# Substitutions in a minibinder against a cyclophilin-like domain

The target is a bacterial cyclophilin-like domain-containing protein.

Target sequence: MPTRSTMLTKVRLKFEGHEAVVELNDNPVSRDLVSMLPLTLKFSDYNNVEKIAYPPRKLSTDTAPFGLKPSVGDLALYAPWGNLVVYYRSFKSSGDLVHLGRFISGIEQLAAMEGEFSARLEVSE

Starting binder sequence: QSFFSSRDHYEENMAAFEALVEEARQQGLSLRELKELILEQNPPPEPFAYFAHRMLSILIVEERERQ

The two are predicted to dock like this:
């Protein structure tokens, strides 16, 4: 059996005493994000569908797999603006999204946050 | 801040967006050309430009699927 760390990486988001865990796809954009961790990012709500945050630099999208119809719990990159997107509701398809991963726990607590909040992102064991 | 969450801001943004698309159409611009111009002229994080760009990204997919 291959090692679990080479299959999928988990990232923990810690925010205001809560925790969410996202399991990342193995693609170049997700790997670039991991290379920057740990990070503290400021999230805000967009359109009552998603939370968005801007990493301190643009992630590389050179060989990125574009296109996503978002579902609840998806983590994505909106490549033209370079922001992360956490979907807590399904939404319409976009060709500018790169799917980065899917939350396996805590999406409800993240969705319930009002206004801006900071989250610590770190690789989980 | 308030531009990301208010229903009133959404309706205002949609009206402005619809006017922008109509103006672009009258000038002979495609949705893709408009999307590129918005990014060129309004680097992040300009709120309306972000809204318009996100909407164009959706509309381009929807237009393709109807064809």
């Amino acid at each position: 059996m291959p090692t679990r760390s080479t299959m999928l990486t988990k990232v923990r988001l810690k925010f205001e005493g809560h925790e969410a865990v996202v399991e990342l796809n193995d693609n170049p954009v997700s790997r670039d994000l991991v290379s920057m961790l740990p990070l503290t990012l400021k999230f805000s709500d967009y359109n009552n569908v998603e939370k968005i945050a801007y990493p301190p630099r643009k992630l590389s999208t050179d060989t990125a797999p574009f296109g996503l119809k978002p579902s609840v719990g998806d983590l994505a990159l909106y490549a033209p603006w370079g922001n992360l997107v956490v979907y807590y509701r399904s939404f319409k398809s976009s060709g500018d999204l790169v799917h980065l991963g899917r939350f396996i726990s805590g999406i409800e607590q993240l969705a319930a946050m009002e206004g801006e909040f900071s989250a610590r992102l770190e690789v989980s064991e | 801040q308030s531009f990301f969450s208010s229903r009133d801001h959404y309706e205002e943004n949609m009206a402005a967006f619809e006017a922008l698309v109509e103006e672009a159409r009258q000038q002979g611009l495609s949705l893709r050309e408009l999307k590129e111009l918005i990014l060129e002229q309004n680097p992040p994080p300009e709120p309306f430009a972000y809204f318009a760009h996100r909407m164009l990204s959706i509309l381009i997919v929807e237009e393709r699927e109807r064809q």

All structures and effects on binding described here are computed predictions, not measurements.

## The binder's loops and the surface around target W81

Step 1 makes the substitutions F4N/P44E, and the binder bearing them is predicted to engage the target far more tightly than the starting design does. Position 4, in the N-terminal loop, only grazes target N48 with either side chain. In the loop between helices 2 and 3, E44 gives up most of the packing that P44 makes on target W81, while the backbone of binder N42 gains a hydrogen bond to that tryptophan. Removing the proline may let the loop settle differently, although neither substitution is tested alone. This design becomes the incumbent, the best so far and the basis for the next step.

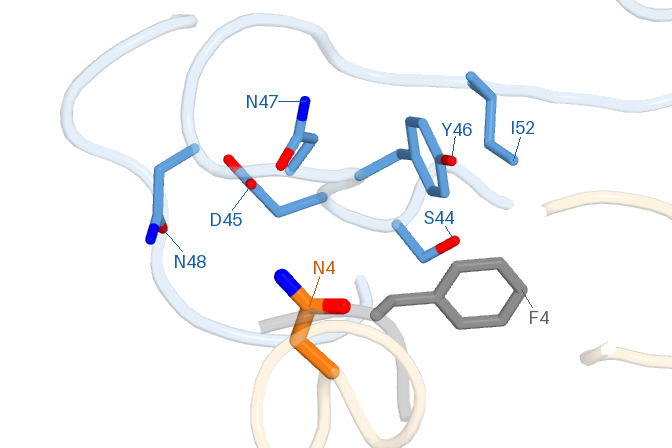
F4N near target D45, Y46, N47 and N48, with the old side chain in gray, the new one in orange and target residues in blue. Here and below, any dashes link polar atoms that lie close in one sampled model; only those that persist from model to model count as bonds in the text.

In step 2, scoring of K35E/L39V/E44T places it far below the incumbent in predicted binding. On helix 2, K35 forms a salt bridge with target D96, whereas E35 sets one negative charge beside another. L39 rests against target P80 and W81, but the shorter valine reaches only W81, and T44 loses even a marginal contact there. New packing by binder Y10 on target N47 and binder I38 on target W81 does not compensate. Charge repulsion and thinner packing are both plausible causes, and the variant is discarded.

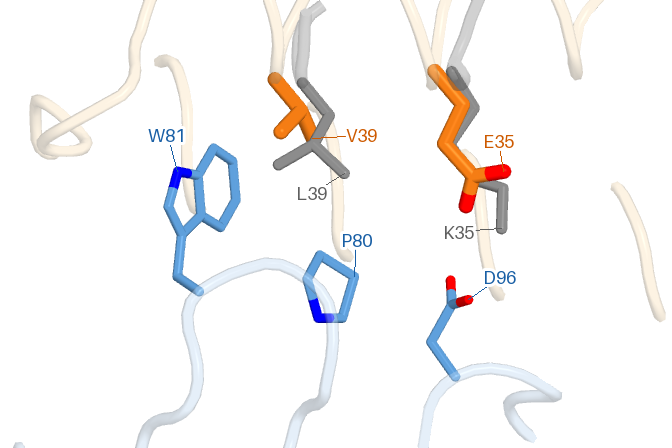
L39V and K35E with target P80, W81 and D96.

## Helix 3 and the target loop from F91 to S94

The computed verdict on E44G/V61M, step 3, is greatly reduced binding. G44 brushes target W81 as the glutamate does, M61 keeps the valine's packing on target S93 and S94, and binder Y10 gains contact with target N47. The contacts therefore do not explain the loss. Glycine may loosen the loop, or methionine may fit the two serines less well than a compact valine.

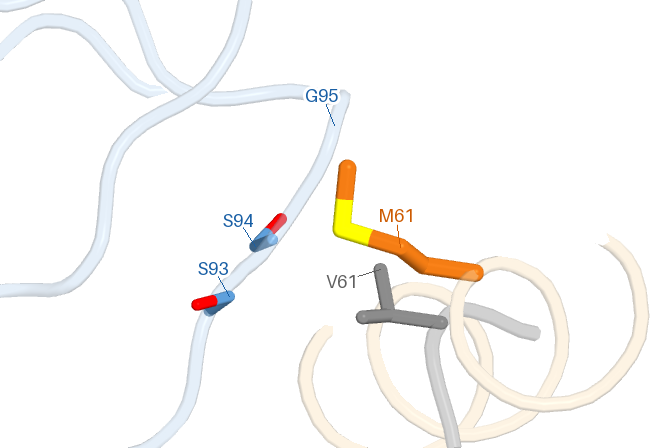
V61M beside target S93, S94 and G95.

For I38F/I58V/V61E in step 4, the predicted outcome relative to the incumbent is a large loss. I58 lies against target F91 and K92, but valine, one carbon smaller, retains only K92. Similarly, E61 holds target S93 and lets go of S94, while F38 lacks the isoleucine's faint contact with target W81. Binder P47, F51 and M55 pick up contacts with target Y46, N47 and F91, respectively, which suggests that helix 3 shifts as its hold on this loop thins.

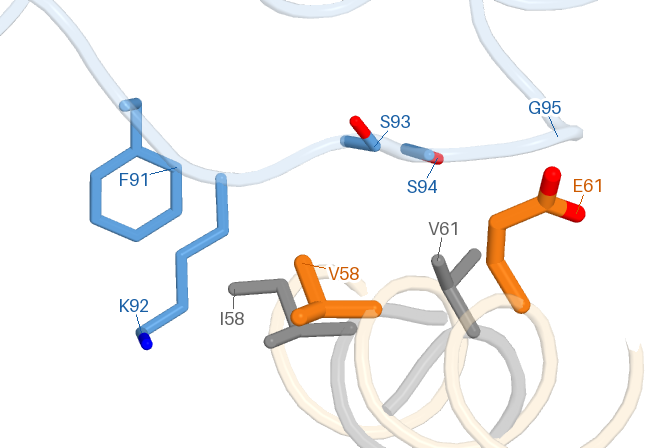
I58V and V61E along the target loop from F91 to G95.

## The N-terminal loop and the approach to target P80 and W81

In step 5, the S6I/P43Y form is predicted to perform far worse against the target than the incumbent. Position 6 has no lasting contact in either form, and Y43, like P43, only skims target W81. The visible change is nearby, where binder P45 no longer packs on target Y54. Because proline restricts the backbone, P43 may help to position P45, though an effect of S6I cannot be excluded.

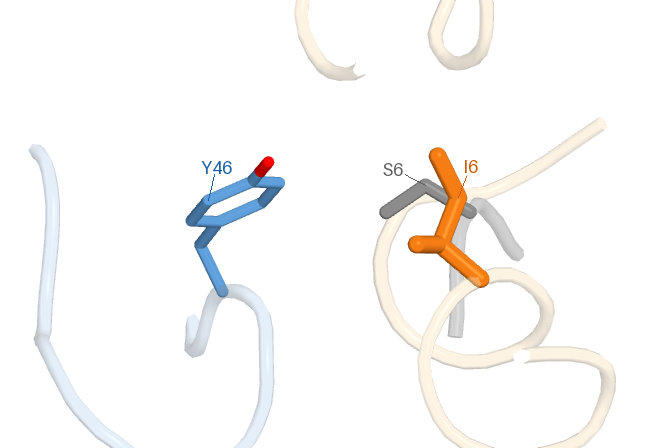
S6I shown with target Y46.

After F3Y/I38L in step 6, the modelled affinity is about the same. F3 packs against target G115, which the tyrosine only brushes, and L38 loses the isoleucine's slight contact with target W81. Neither contact appears to contribute much, and the incumbent is retained.

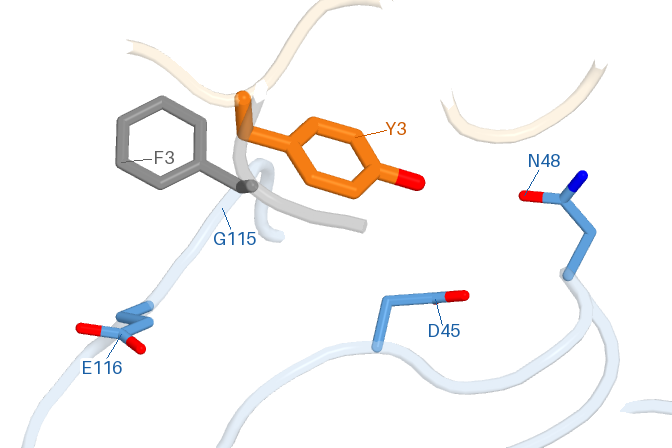
F3Y with target D45, N48, G115 and E116.

Step 7 introduces R25E/L39H, and this binder is expected to engage the target more tightly than the incumbent does. Position 25, on helix 1, makes no stable contact before or after. H39 preserves the leucine's packing on target P80 and W81 and adds a hydrogen bond to the backbone of P80. Histidine offers both a flat ring to lay against these cyclic side chains and a donor for a backbone carbonyl, so it is the likelier source of the gain, although it is not isolated. Both substitutions are carried forward.

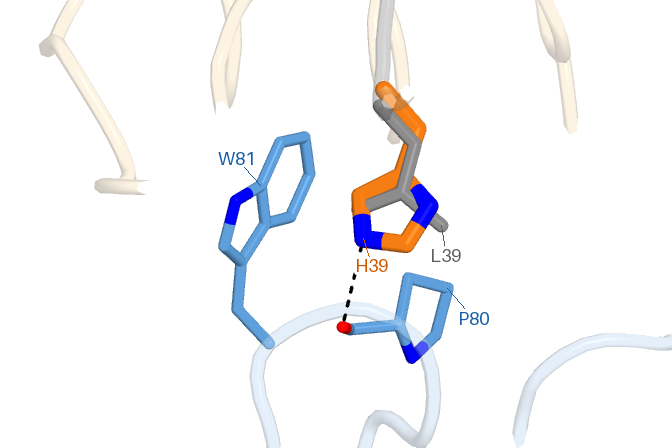
L39H beside target P80 and W81.

## The margins of the interface

Scoring of S2N/F3L in step 8 puts its predicted binding roughly level with the incumbent's. N2 makes glancing contact with target S44 and D45. In the present incumbent F3 no longer has a steady partner on the target, and leucine finds none either. The tip of the binder seems to tolerate this pair, which is not adopted.

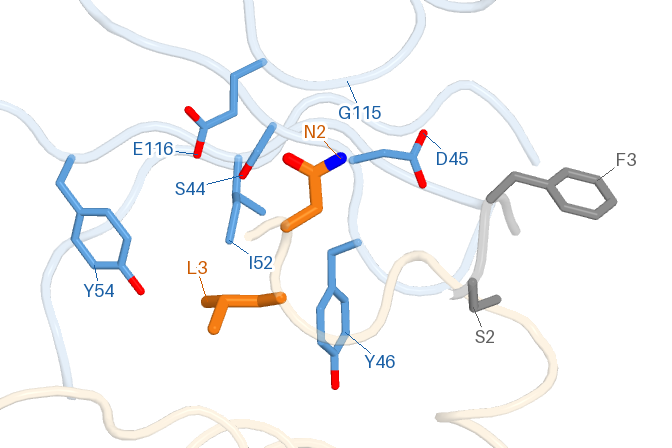
S2N and F3L, with the old binder laid onto the new pose, near target S44, D45, Y46 and G115.

The verdict on Q26A/P47K in step 9 is reduced predicted binding. Neither position holds a contact with the target in either form, so the interface offers no direct explanation. P47 sits at the start of helix 3, where proline is often favorable, and its replacement may disturb the binder's own structure.

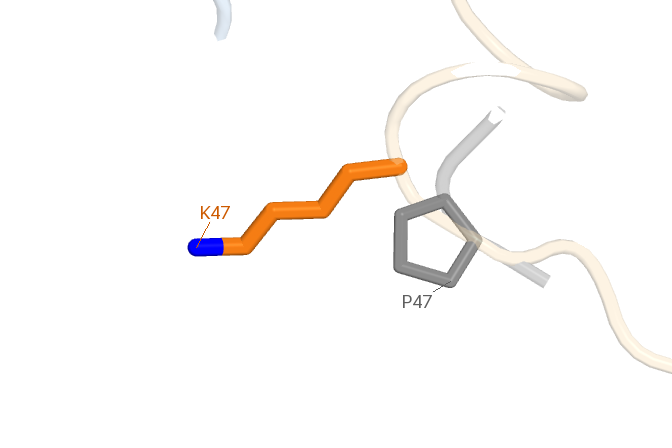
P47K, with no target residue close enough to be drawn.

## Binder position 58 and the N-terminal segment

With the incumbent as the point of comparison, the computed outcome for F3L/I58T in step 10 is a large loss. Position 3 remains without a partner. T58 still meets target F91 and K92, but it offers a smaller, partly polar surface to an aromatic ring and a lysine's long side chain. The incumbent's hydrogen bond from the backbone of binder P43 to target W81 also disappears. Since F3L is tolerated in step 8, suspicion falls mainly on I58T.

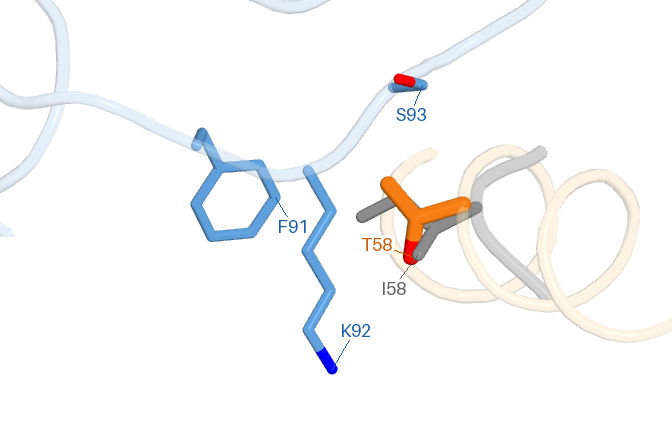
I58T with target F91, K92 and S93.

The R7K/E22A/I58T form of step 11 is modelled as performing far worse than the incumbent. Positions 7 and 22 have no regular contact with the target before or after. T58 here keeps target K92 but loses F91, and the bond from binder P43 to target W81 is again absent. New packing of binder F3 on target Y46 does not offset this. A second loss with different accompanying substitutions strengthens the case against threonine.

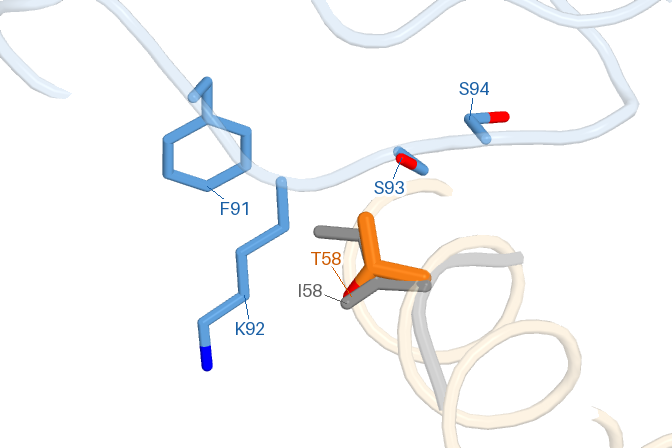
I58T beside the target stretch from F91 to S94.

After F3L/S5P/E11D in step 12, the predicted affinity is higher. Positions 3 and 5 lie in the N-terminal loop and position 11 in helix 1, and none engages the target consistently in either design, so the contacts leave the gain unexplained. Proline may stiffen the loop, but the individual contributions cannot be separated. All three substitutions enter the incumbent.

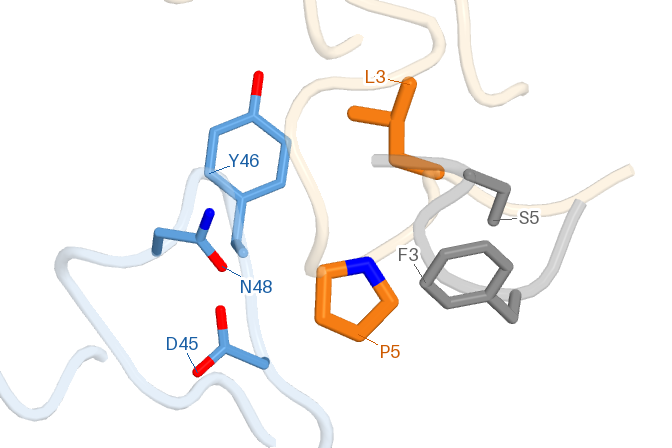
S5P and F3L, with the old binder laid onto the new pose, shown with target D45, Y46 and N48.

In step 13, the binder bearing E46T/I58T is predicted to hold the target far less tightly than the new incumbent does. Loop position 46 has no stable contact with either side chain. T58 again misses target F91, and packing is also lost between binder P45 and target Y54 and between binder S57 and target Y78. The disturbance thus reaches both helix 3 and the loop before it.

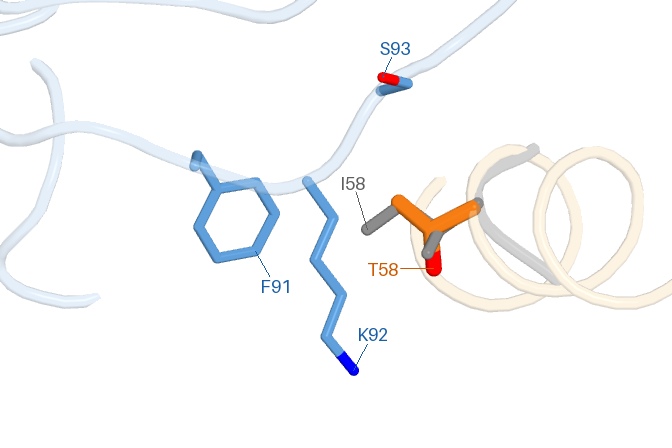
I58T alongside target F91, K92 and S93.

Scoring of I58T/R64E, step 14, places its computed binding below the incumbent's. Position 64, near the end of helix 3, does not engage the target steadily in either form, and the only contact lost is that of position 58 with target F91. Threonine is never tested alone, but its repeated losses, together with the valine variant of step 4, suggest that this site needs the full hydrophobic bulk of isoleucine.

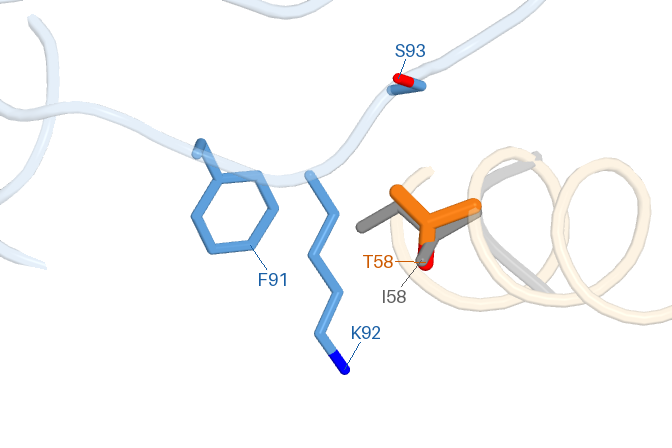
I58T near the target segment from F91 to S93.

## Helix 2 and the following loop at target Y54 and W81

The predicted verdict on K35F/H39I/P45M in step 15 is greatly reduced binding. The variant cannot be placed reliably on the target, so its contacts are unknown. In the incumbent, K35 pairs with target D96, H39 hydrogen-bonds to target P80 and rests on P80 and W81, and P45 lies against target Y54 and W81. The new side chains can supply neither the salt bridge nor that hydrogen bond, but the loss cannot be assigned to any one of them.

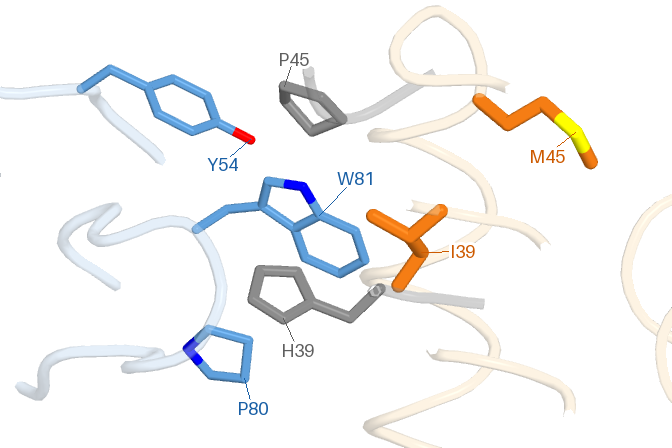
H39I and P45M, with the variant laid onto the earlier design's pose, beside target Y54, P80 and W81.

For S6Q/P43F in step 16, the modelled outcome against the incumbent is a large loss. Q6 only brushes target D45, N47 and N48. F43 lacks the proline's backbone hydrogen bond to target W81 and scarcely reaches that residue. Binder F51 gains packing on target Y46, but binder P45, S57 and V61 lose theirs on target Y54, Y78 and S93, respectively. As in step 5, an aromatic ring seems a poor replacement for the proline's constraint on the loop.

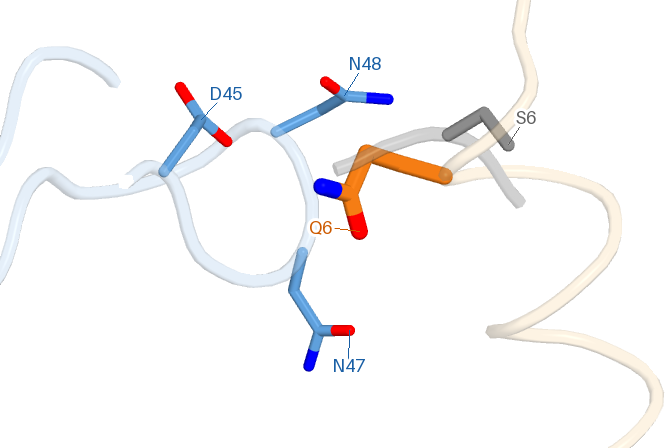
S6Q with target D45, N47 and N48.

In step 17, the L3V/P43M form is expected to perform far worse than the incumbent. Position 3 stays free of steady contact, while M43 forfeits the backbone bond to target W81. Binder Y10 and F51 gain packing on target N47 and Y46, but binder P45 again leaves target Y54. That departure accompanies tyrosine, phenylalanine and methionine at position 43, which points to a structural role for proline, although each variant carries a second substitution.

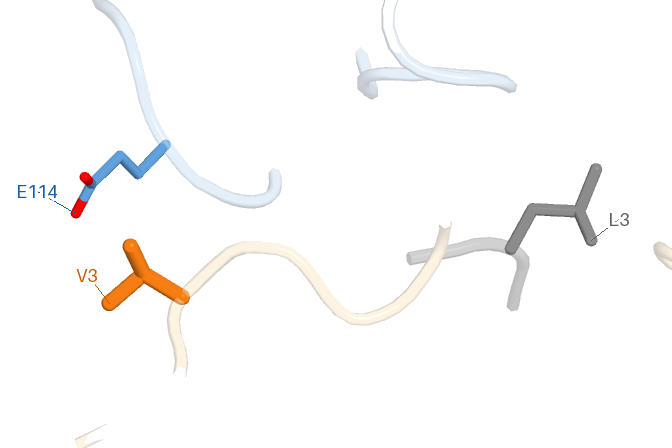
L3V, with the old binder laid onto the new pose, shown with target E114.

After L3A/H39I in step 18, the computed affinity is much lower. A3, like L3, has no steady partner. I39 still packs on target P80 and W81, but its side chain cannot hydrogen-bond, and the bond from binder P43 to target W81 goes too. Added packing by binder I38, Y50 and F51 does not make up the difference. Position 39 probably rewards polarity and shape together, since valine and isoleucine, both nonpolar and branched near the backbone, appear only in heavily losing variants.

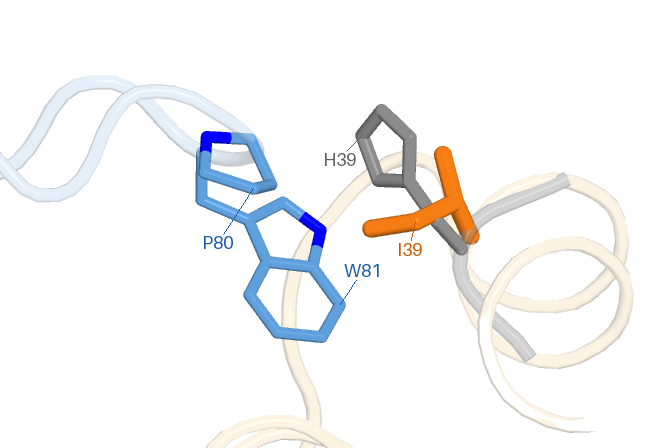
H39I beside target P80 and W81.

## What the target asks of a binder

The best design overall is that of step 12, which carries F3L/F4N/S5P/E11D/R25E/L39H/P44E. It is predicted to bind far better than the starting design, and its interface is modelled with confidence.

Final binder sequence: QSLNPSRDHYDENMAAFEALVEEAEQQGLSLRELKELIHEQNPEPEPFAYFAHRMLSILIVEERERQ

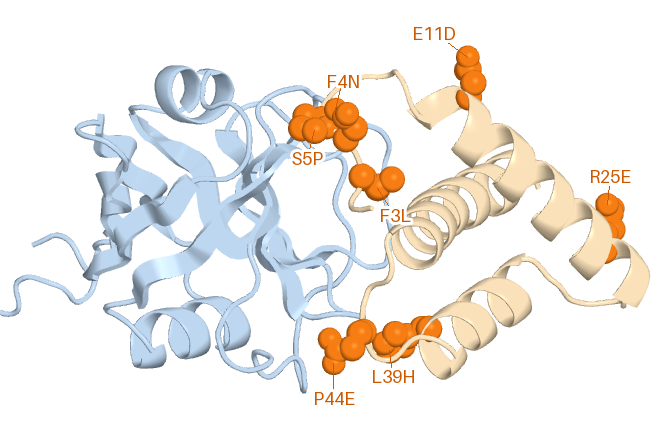
The whole final complex, with the target in pale blue, the binder in pale orange and side chains that differ from the start as orange spheres.

The predictions favor a binder that lays helix 3 across the target's aromatic surface. Binder Y50 packs among target Y46, Y78 and W81 and hydrogen-bonds to N83. Binder H53 bonds to target Y78 and rests on P80 and W81, while binder R54 pairs with target E50 and bonds to Y87. Further along, binder S57 bonds to target S94 and D96, and binder E62 pairs with target K92. These five positions are never substituted, so their importance is inferred from the modelled structure alone.

Among the binder positions tested, the predictions favor a positive charge at 35 opposite target D96 and, at 39, a histidine that both packs and hydrogen-bonds. They also favor isoleucine at 58 against target F91 and K92, a compact valine at 61, and prolines at 43 and 45 to present the loop to target W81 and Y54, whereas proline at 44 is dispensable. They disfavor an acid at 35, valine or isoleucine at 39, bulky replacements for P43, and smaller or more polar residues at 58. Each preference is an inference from substitutions made in combination, but throughout these steps, new contacts elsewhere do not rescue predicted binding once these positions are disturbed.